# Design review: an antibody Fv against a winged helix-turn-helix protein

The target is a winged helix-turn-helix domain-containing protein from Sunxiuqinia dokdonensis.

Target sequence: MIKADIGNTAGRIWQYLDKNGESTLADIKRDLMLRGSAVRMALGWLARENKIFFYGDEDNLSIILLY

Starting Fv, numbered sequentially along each chain: VH: QVQLVQSGAEVKKPGSSVKVSCKASGGSSSILDISWVRQAPGQGLEWMGRIIIEILHTNYAQKFQGRVTITADKSTSTAYMELSSLRSEDTAVYYCARVNGYYISGGVYFSMDVWGQGTAVTVSS VL: DIQMTQSPSSLSASVGDRVTITCRASQSIRSRLSWYQQKPGKAPKLLIYAADRLDSGVPSRFSGSGSGTDFTLTITSLQPEDFATYYCQQGKKVPYTFGQGTKVEIK

Computed backbone of the complex, before any changes:
Amino acid sequence: MIKADIGNTAGRIWQYLDKNGESTLADIKRDLMLRGSAVRMALGWLARENKIFFYGDEDNLSIILLY
Amino acid sequence: QVQLVQSGAEVKKPGSSVKVSCKASGGSSSILDISWVRQAPGQGLEWMGRIIIEILHTNYAQKFQGRVTITADKSTSTAYMELSSLRSEDTAVYYCARVNGYYISGGVYFSMDVWGQGTAVTVSS
Amino acid sequence: DIQMTQSPSSLSASVGDRVTITCRASQSIRSRLSWYQQKPGKAPKLLIYAADRLDSGVPSRFSGSGSGTDFTLTITSLQPEDFATYYCQQGKKVPYTFGQGTKVEIK
């Protein structure tokens, strides 16, 4: 249930990044209408799968896809 | 200020391989991304591939997939590009470039802000 | 892959002219576009990043504009040292493709 929700959110974020290119956490949160915690958990999922890379620091985080 | 110094010119026979080095010096040791770009005589710039140094992640242009290998050695601040099964049409100048990130309005934009001097590779029988 | 198409392929102009070079992406790249200058026998040099931001030390006669698919590099008063080939490059996703180049010749 929670794990499946994280996986679904990760898929939505992946598609968002593929369409829009490099994006910030704030962009993803705003455009997908997700809570920050949901975005962060899904980003953790994608990071563990080696599908994304982070630029910047905790307050100015930018995300790109690792194709 | 960061500088990229490449290995010297090479003359190669068809079917052989070439490995070009790209050493970073003169700046912060934190080089995040290196891209490789080639330019055949009288032709435009052609992106070959990149490596994200921190995680050693590579991407290659489809044209070079299977023939190009990009690697890096963090201890020497050096990236390498190896192109195998050389043909005469691989005659070109090969450049490495640092990819820099620019922060604008909370996002980052990437551009190749420092270039090596280029390495001429001639493939002839 | 995202194709980048520059126009024109070459042009001739006089010192003092306003020169405009265009670059079109095959899909939206938002503002993830860079412009480079290359003089014969030299490595390319970054001019503009993020579509419209001048790199440090680039003369103010250079400017960039555009977003989405259509981009423009403008030189408002061409100088003799601006004889070069200009390339655009998309930075949205790999492969980070270049345009075919625009050669600017000074009469």

Every structure and binding effect described here is inferred by computation rather than measured.

## VH I55F, VH G106N and VL R30I

For this binder, VH I55F, VH G106N and VL R30I together are predicted to hinder binding severely. In the parent sequence, VH Ile55 of CDR-H2 rests against a hydrophobic patch formed by target Phe53 and Leu66. VH Gly106 and VL Arg30 only graze the target, at Thr24 and at Asn20 and Ser23 respectively. Larger side chains at VH 55 or 106 might crowd the interface, but the candidate has no reliable bound structure, so the cause remains open.

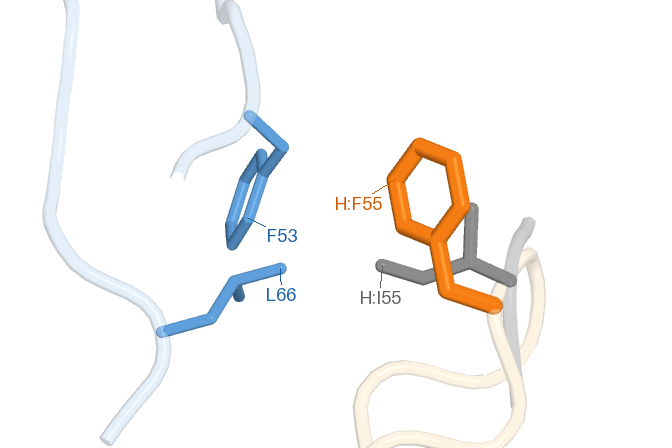
VH I55F beside target Phe53 and Leu66, with the old side chain gray, the new one orange and target residues blue. Dashes in these pictures mark polar contacts in a single prediction; the text follows the consensus of the predictions, so the two can differ.

## VH V108E, VL R30F and VL R32I

Once VH V108E, VL R30F and VL R32I are made, the binder is expected to grip the target far more loosely than the parent sequence does. VH Val108 of CDR-H3 normally lies against target Glu22 and Ser62, while VL Arg32 of CDR-L1 forms a salt bridge with Glu22. The edits bring a negative charge toward that glutamate and remove its positive partner. Repulsion is plausible, although the candidate cannot be placed on the target with confidence.

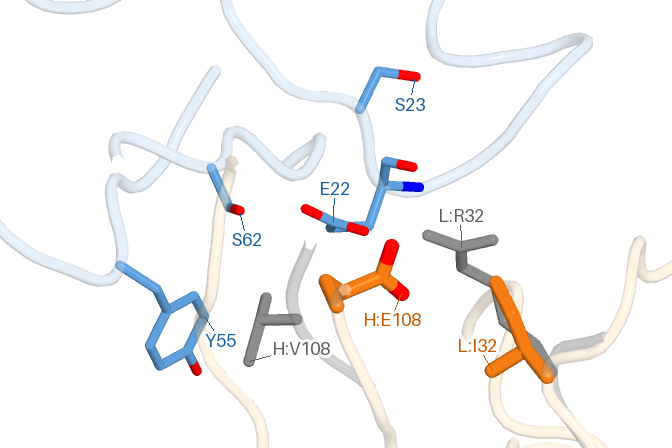
VH V108E and VL R32I overlaid on the parent's pose, with target Glu22, Ser23, Tyr55 and Ser62.

## VH Y103H

The VH Y103H candidate is predicted to associate about as readily as the parent sequence. VH Tyr103 in CDR-H3 leans on target Gly56 and hydrogen-bonds to its backbone, whereas the smaller histidine just brushes Gly56, Asp57 and Asn60. Target Tyr55 loses its hydrogen bond with VH Asp33 but gains contact with VH Val108. The lost bonds seem dispensable or compensated, and the parent stays.

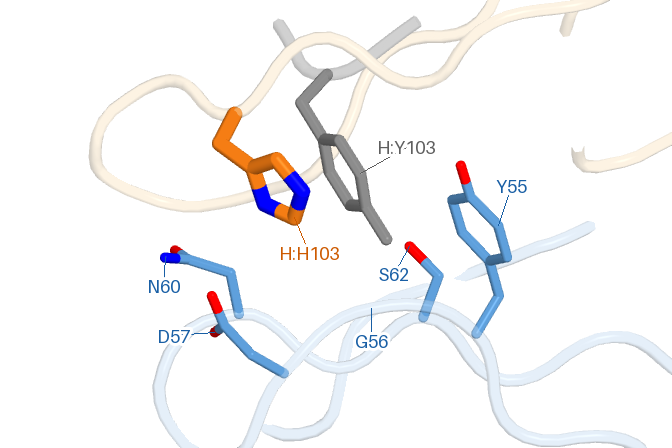
VH Y103H with target Tyr55, Gly56, Asp57, Asn60 and Ser62.

## VH I55S, VH Y103D and VL R30S

The candidate with VH I55S, VH Y103D and VL R30S is predicted to bind less avidly than the parent sequence. VH Ser55 still touches target Phe53 but no longer reaches Leu66, and neither VH Asp103 nor VL Ser30 holds a lasting contact. The binder shifts, and target Tyr55 loses both VH Asp33 and VH Phe110. Poorer coverage of the hydrophobic surface may explain the decline, though no edit is isolated.

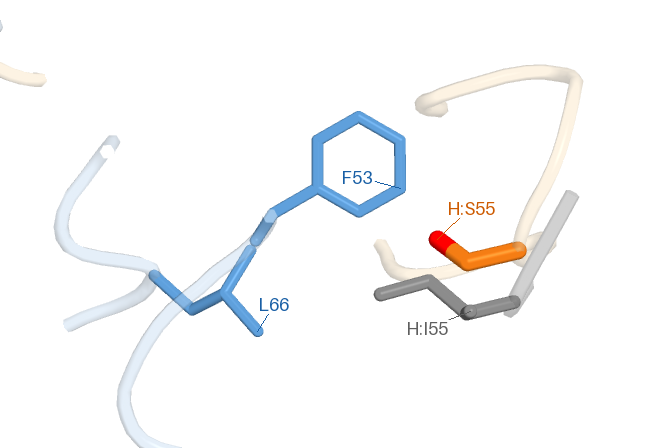
VH I55S with target Phe53 and Leu66.

## VH R50L

If VH R50L goes ahead, the parent sequence is predicted to remain the better binder. Neither arginine nor leucine at this CDR-H2 position engages the target consistently. Elsewhere, VL Arg32 loses its hydrogen bond to the target Glu22 backbone, while VH His57 and VL Lys93 gain bonds to the target backbone. These exchanges do not explain the result. VH Arg50 may support neighboring loops or contribute useful positive charge.

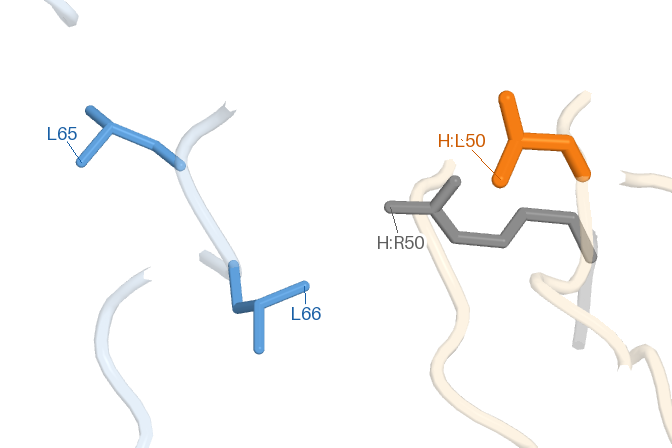
VH R50L with target Leu65 and Leu66.

## VH H57D

What VH H57D does to predicted binding is weaken it. Both histidine and aspartate at this CDR-H2 position touch target Leu66, so the contacts give no explanation. One possibility is that a carboxylate, which is costly to strip of water, suits a leucine neighbor less well than a ring does.

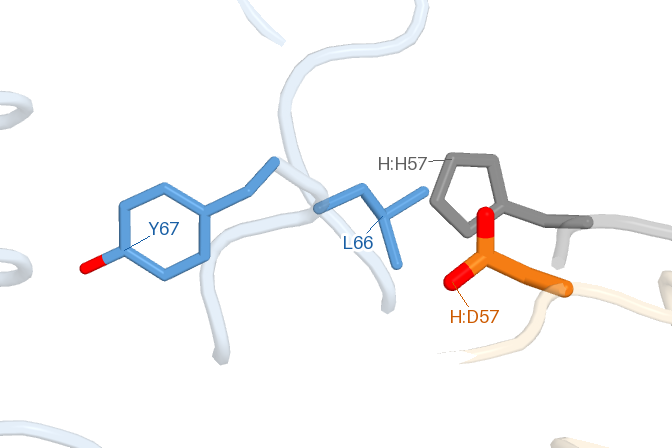
VH H57D with target Leu66 and Tyr67.

## VH L32I

For this binder, VH L32I helps predicted binding. This CDR-H1 position sits against target Tyr55 with either side chain, and the differences appear elsewhere. VH Val108 reaches Tyr55, the VH Gly106 backbone bonds to target Asn60, and VL Lys92 takes over from VL Arg32 in bonding to the target Glu22 backbone. Isoleucine branches closer to the main chain, which may reseat the surrounding loops. This candidate becomes the parent sequence.

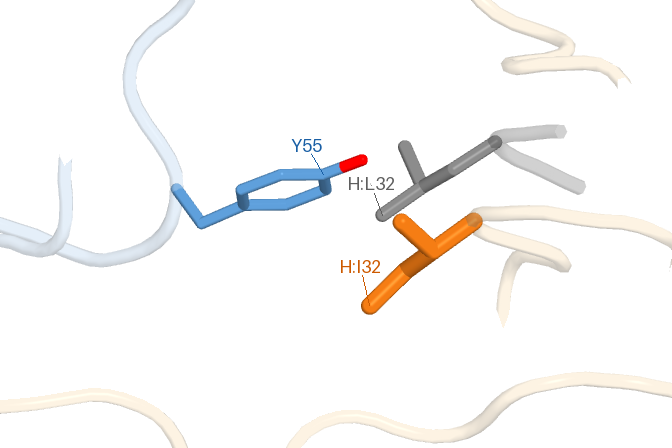
VH L32I with target Tyr55.

## VL R32I

Once VL R32I is made on its own, the binder is expected to hold the target far more loosely than the parent sequence does. The salt bridge to target Glu22 disappears, and isoleucine finds nothing to replace it. Hydrogen bonds from VH Gly106 to target Asn60 and from VL Lys92 to the target Asn20 backbone also go. Glu22 appears to need a charged or polar partner, and this edit may account for much of the earlier loss alongside VH V108E and VL R30F.

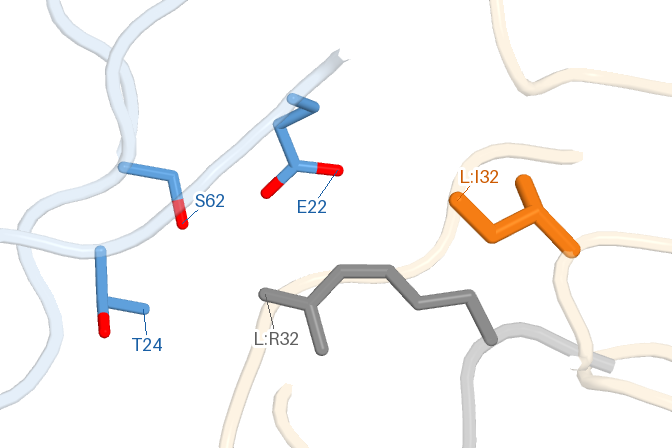
VL R32I with target Glu22, Thr24 and Ser62.

## VH I32V, VH I52W and VH Y103P

With VH I32V, I52W and Y103P, the candidate is predicted to associate less readily than the parent sequence. In CDR-H2, Trp52 keeps the contact with target Phe53 and extends to Ile64. VH Val32 still meets target Tyr55, but VH Asp33 lets go of it, and VH Pro103 retains target Asn60 while losing Gly56. The added hydrophobic contact may be outweighed by these losses or by proline's constraint on CDR-H3.

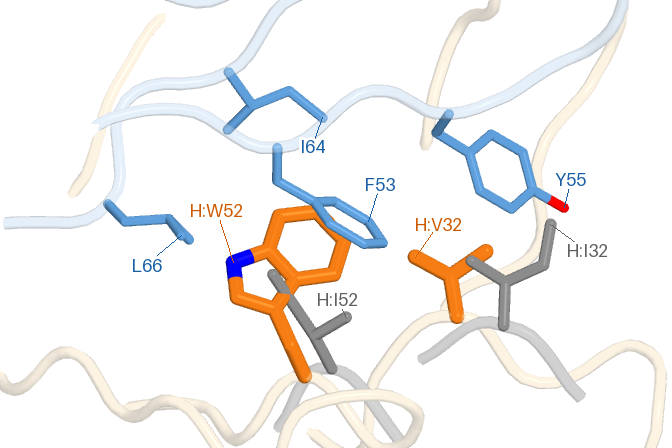
VH I52W and I32V with target Phe53, Tyr55, Ile64 and Leu66.

## VH I32T, VH Y103Q and VH F110Y

The candidate with VH I32T, Y103Q and F110Y is expected to bind less avidly than the parent sequence. VH Tyr110 stays against target Tyr55 as phenylalanine does, but VH Thr32 only skims that ring and VH Val108 leaves it. VH Gln103 trades contact with target Gly56 and Asn60 for a hydrogen bond to Asp57. VL Lys92 also loses its bonds to the target Asn20 and Glu22 backbones. Looser packing around Tyr55 is one reasonable reading of the combined effect.

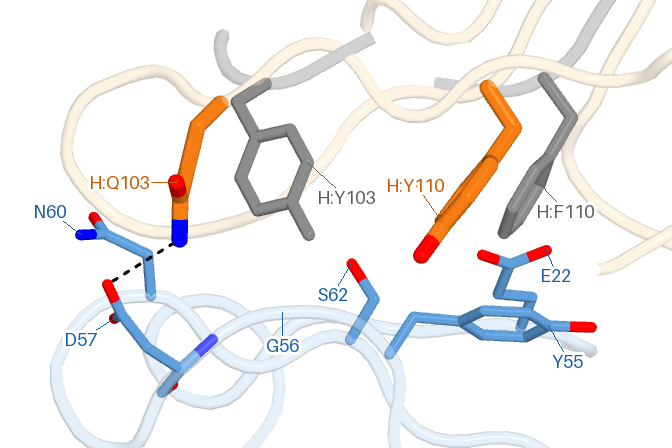
VH Y103Q and F110Y with target Glu22, Tyr55, Gly56, Asp57, Asn60 and Ser62.

## VH G101A

If VH G101A goes ahead, the parent sequence is expected to outperform the candidate. Glycine at this CDR-H3 position has no persistent target contact, and the added methyl group only grazes target Tyr55. Meanwhile, VH Asp33 stops lying against Tyr55, VH Tyr103 leaves target Asn60, and the VH Val108 backbone loses its bond to target Ser62. With these neighbors and in this pose, alanine seems to disturb more than it adds.

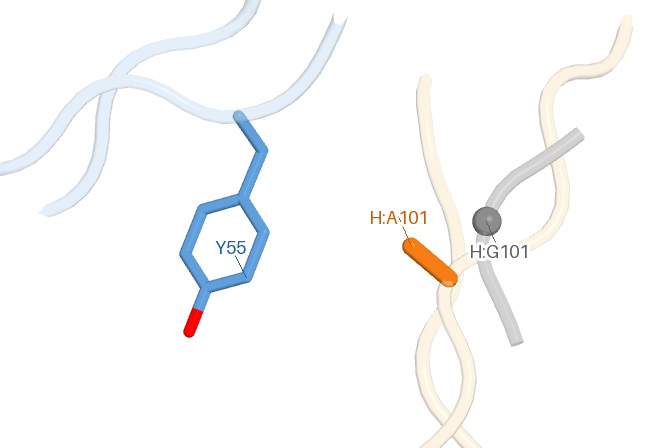
VH G101A with target Tyr55.

## VH H57W, VL K92Y and VL K93H

What VH H57W, VL K92Y and VL K93H do to predicted binding is weaken it sharply. In the parent sequence, the CDR-L3 lysines bond to the target backbone where a helix runs into a loop: Lys92 to Asn20 and Glu22, and Lys93 to Asp18 and Lys19. Exposed carbonyls at a helix end suit flexible, positive side chains, and rings may substitute poorly. No dependable complex emerges, however, and the bulky VH Trp57 near target Leu66 could also contribute.

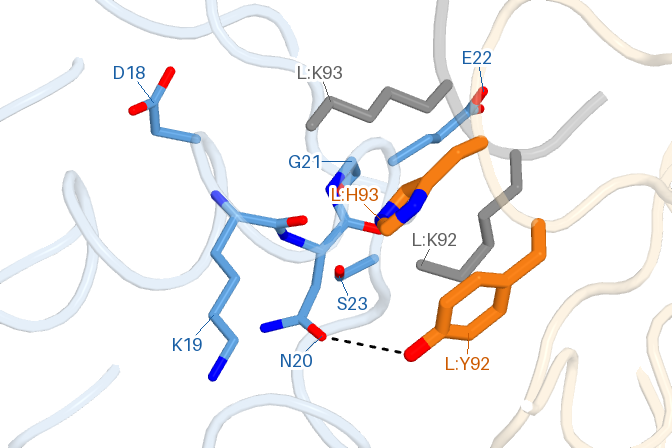
VL K93H and K92Y with the target stretch from Asp18 to Ser23.

## VH G106M, VL K92S and VL K93Y

For this binder, VH G106M, VL K92S and VL K93Y are predicted to be a major hindrance to binding. Again both lysines go, and again the binding mode is unresolved. The shared loss points toward the lysines without isolating them. VH Gly106 bonds through its backbone to target Asn60 and Leu61, a close approach that may leave little room for methionine.

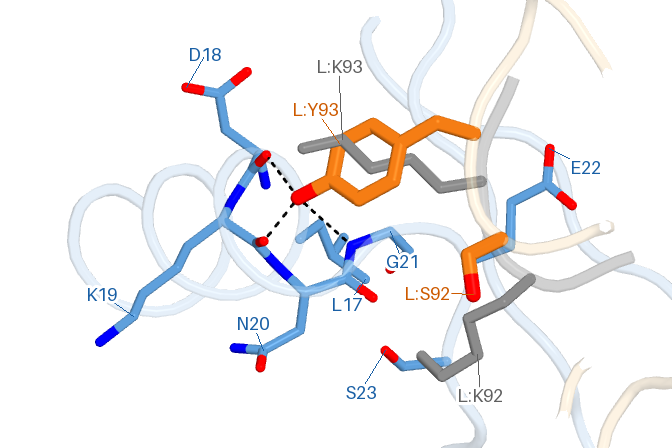
VL K93Y and K92S with the target stretch from Leu17 to Ser23.

## VH H57Y, VH G107S and VH F110N

Once VH H57Y, G107S and F110N are made, the binder is expected to grip the target far more tightly than the parent sequence does. VH Tyr57 keeps a ring against target Leu66 and adds a hydrogen bond to the Tyr67 backbone. VH Ser107 replaces glycine's glancing contacts with a bond to target Asp27. VH Asn110 gives up phenylalanine's contact with target Tyr55 and bonds to Glu22.

The pose shifts as well. VH Ile52 reaches target Ile64, VH Tyr103 moves from target Gly56 to Thr24 and Ser62, and VH Asp33 disengages from target Tyr55. Matching hydrogen-bond donors to the target's acidic side chains plausibly helps, but the credit belongs to the set. All three edits enter the parent sequence.

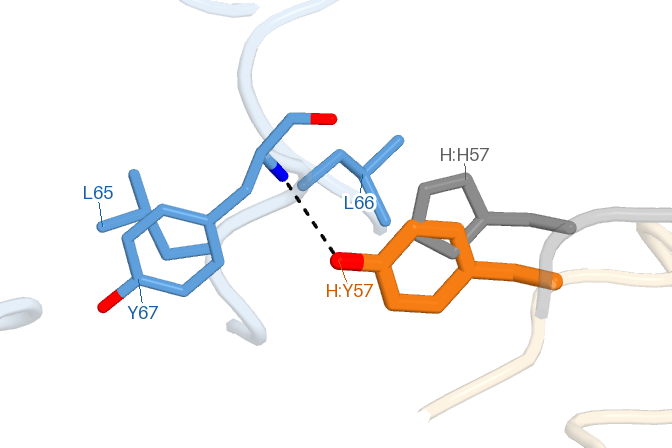
VH H57Y with target Leu65, Leu66 and Tyr67.

## VH I32L, VH D33R and VH G101A

With VH I32L, D33R and G101A, the candidate is predicted to associate more readily than the parent sequence. In place of the idle aspartate, VH Arg33 forms a salt bridge with target Glu22 and a hydrogen bond with Tyr55. VH Leu32 spans target Phe53 and Tyr55, and VH Ala101 now sits firmly against Tyr55.

Both leucine and alanine fare worse in earlier single-edit comparisons. The shifted pose may suit them better, or the arginine may outweigh their cost. All three edits are carried into the parent sequence.

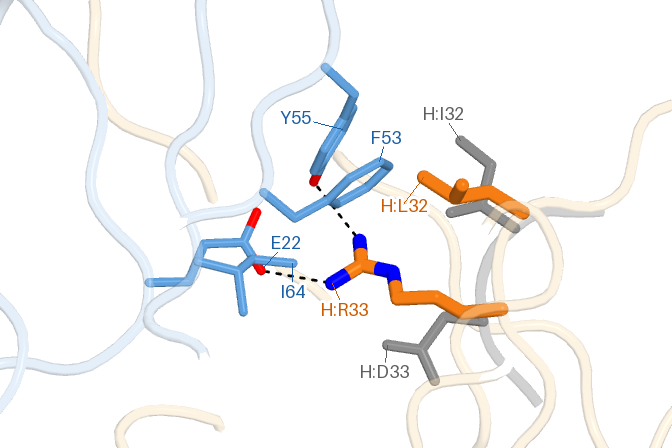
VH I32L and D33R with target Glu22, Phe53, Tyr55 and Ile64.

## VH A101S

The VH A101S candidate is predicted to bind about as well as the parent sequence. Serine exchanges alanine's nonpolar contact with target Tyr55 for a hydrogen bond to it. Tyrosine offers both a ring and a hydroxyl, which may be why either small residue serves. Alanine stays.

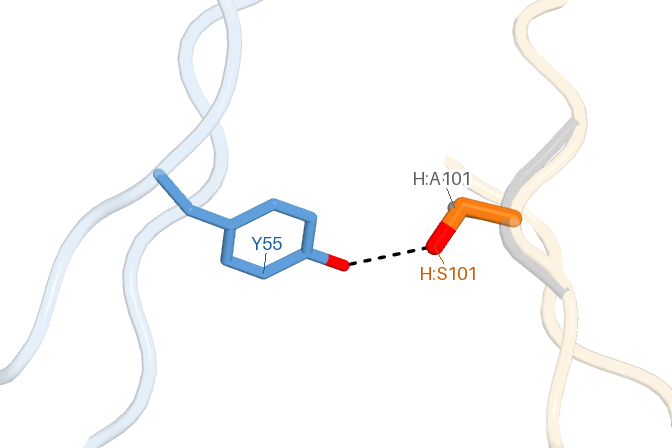
VH A101S with target Tyr55.

## The resulting design and what this target wants

The best design overall carries VH D33R, H57Y, G101A, G107S and F110N, with VH 32 back to leucine and VL unchanged. It is predicted to bind far better than the starting Fv, through a confidently modelled interface.

Final sequence: VH: QVQLVQSGAEVKKPGSSVKVSCKASGGSSSILRISWVRQAPGQGLEWMGRIIIEILYTNYAQKFQGRVTITADKSTSTAYMELSSLRSEDTAVYYCARVNAYYISGSVYNSMDVWGQGTAVTVSS VL: DIQMTQSPSSLSASVGDRVTITCRASQSIRSRLSWYQQKPGKAPKLLIYAADRLDSGVPSRFSGSGSGTDFTLTITSLQPEDFATYYCQQGKKVPYTFGQGTKVEIK

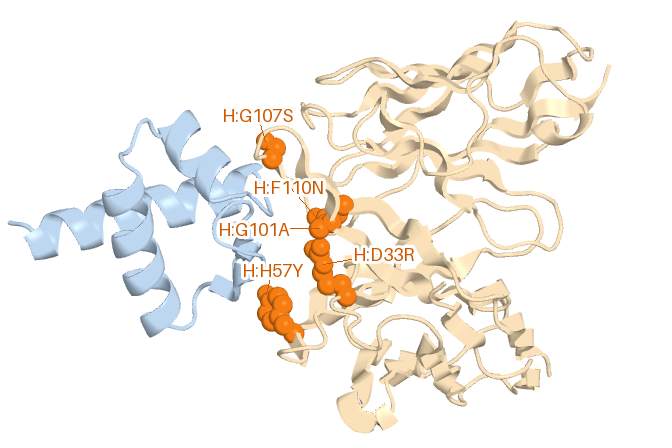
The whole final complex, with the target pale blue, the binder pale orange and side chains that differ from the start as orange spheres.

The predictions favor hydrophobic cover over target Phe53, Tyr55, Ile64 and Leu66. VH Leu32, Ile52 and Ile55 supply much of it, with VH Tyr57 adding a ring at Leu66 and a bond to the Tyr67 backbone. Alanine or serine fits at VH 101 in this pose, although glycine is preferred to alanine earlier.

Around the target's acidic residues, the predictions favor positive charges and hydrogen-bond donors. VH Arg33 and Asn110 meet Glu22, VH Ser107 meets Asp27, and VL Arg30 pairs with Asp31 despite lying near the target's own Arg30. VL Arg32, Lys92 and Lys93 line the helix end at target Asp18 and Asn20. The rest of CDR-H3 follows the adjoining target loop, with Val108 along Glu22 to Thr24 and both Tyr103 and the Gly106 backbone at Thr24.

The clearest edit to avoid is isoleucine in place of VL Arg32, followed by aspartate at VH 57 and leucine at VH 50. Combined edits also argue, less directly, against replacing the CDR-L3 lysines, enlarging VH Gly106, placing an acid at VH 108, or putting small polar residues at VH 32 and 55.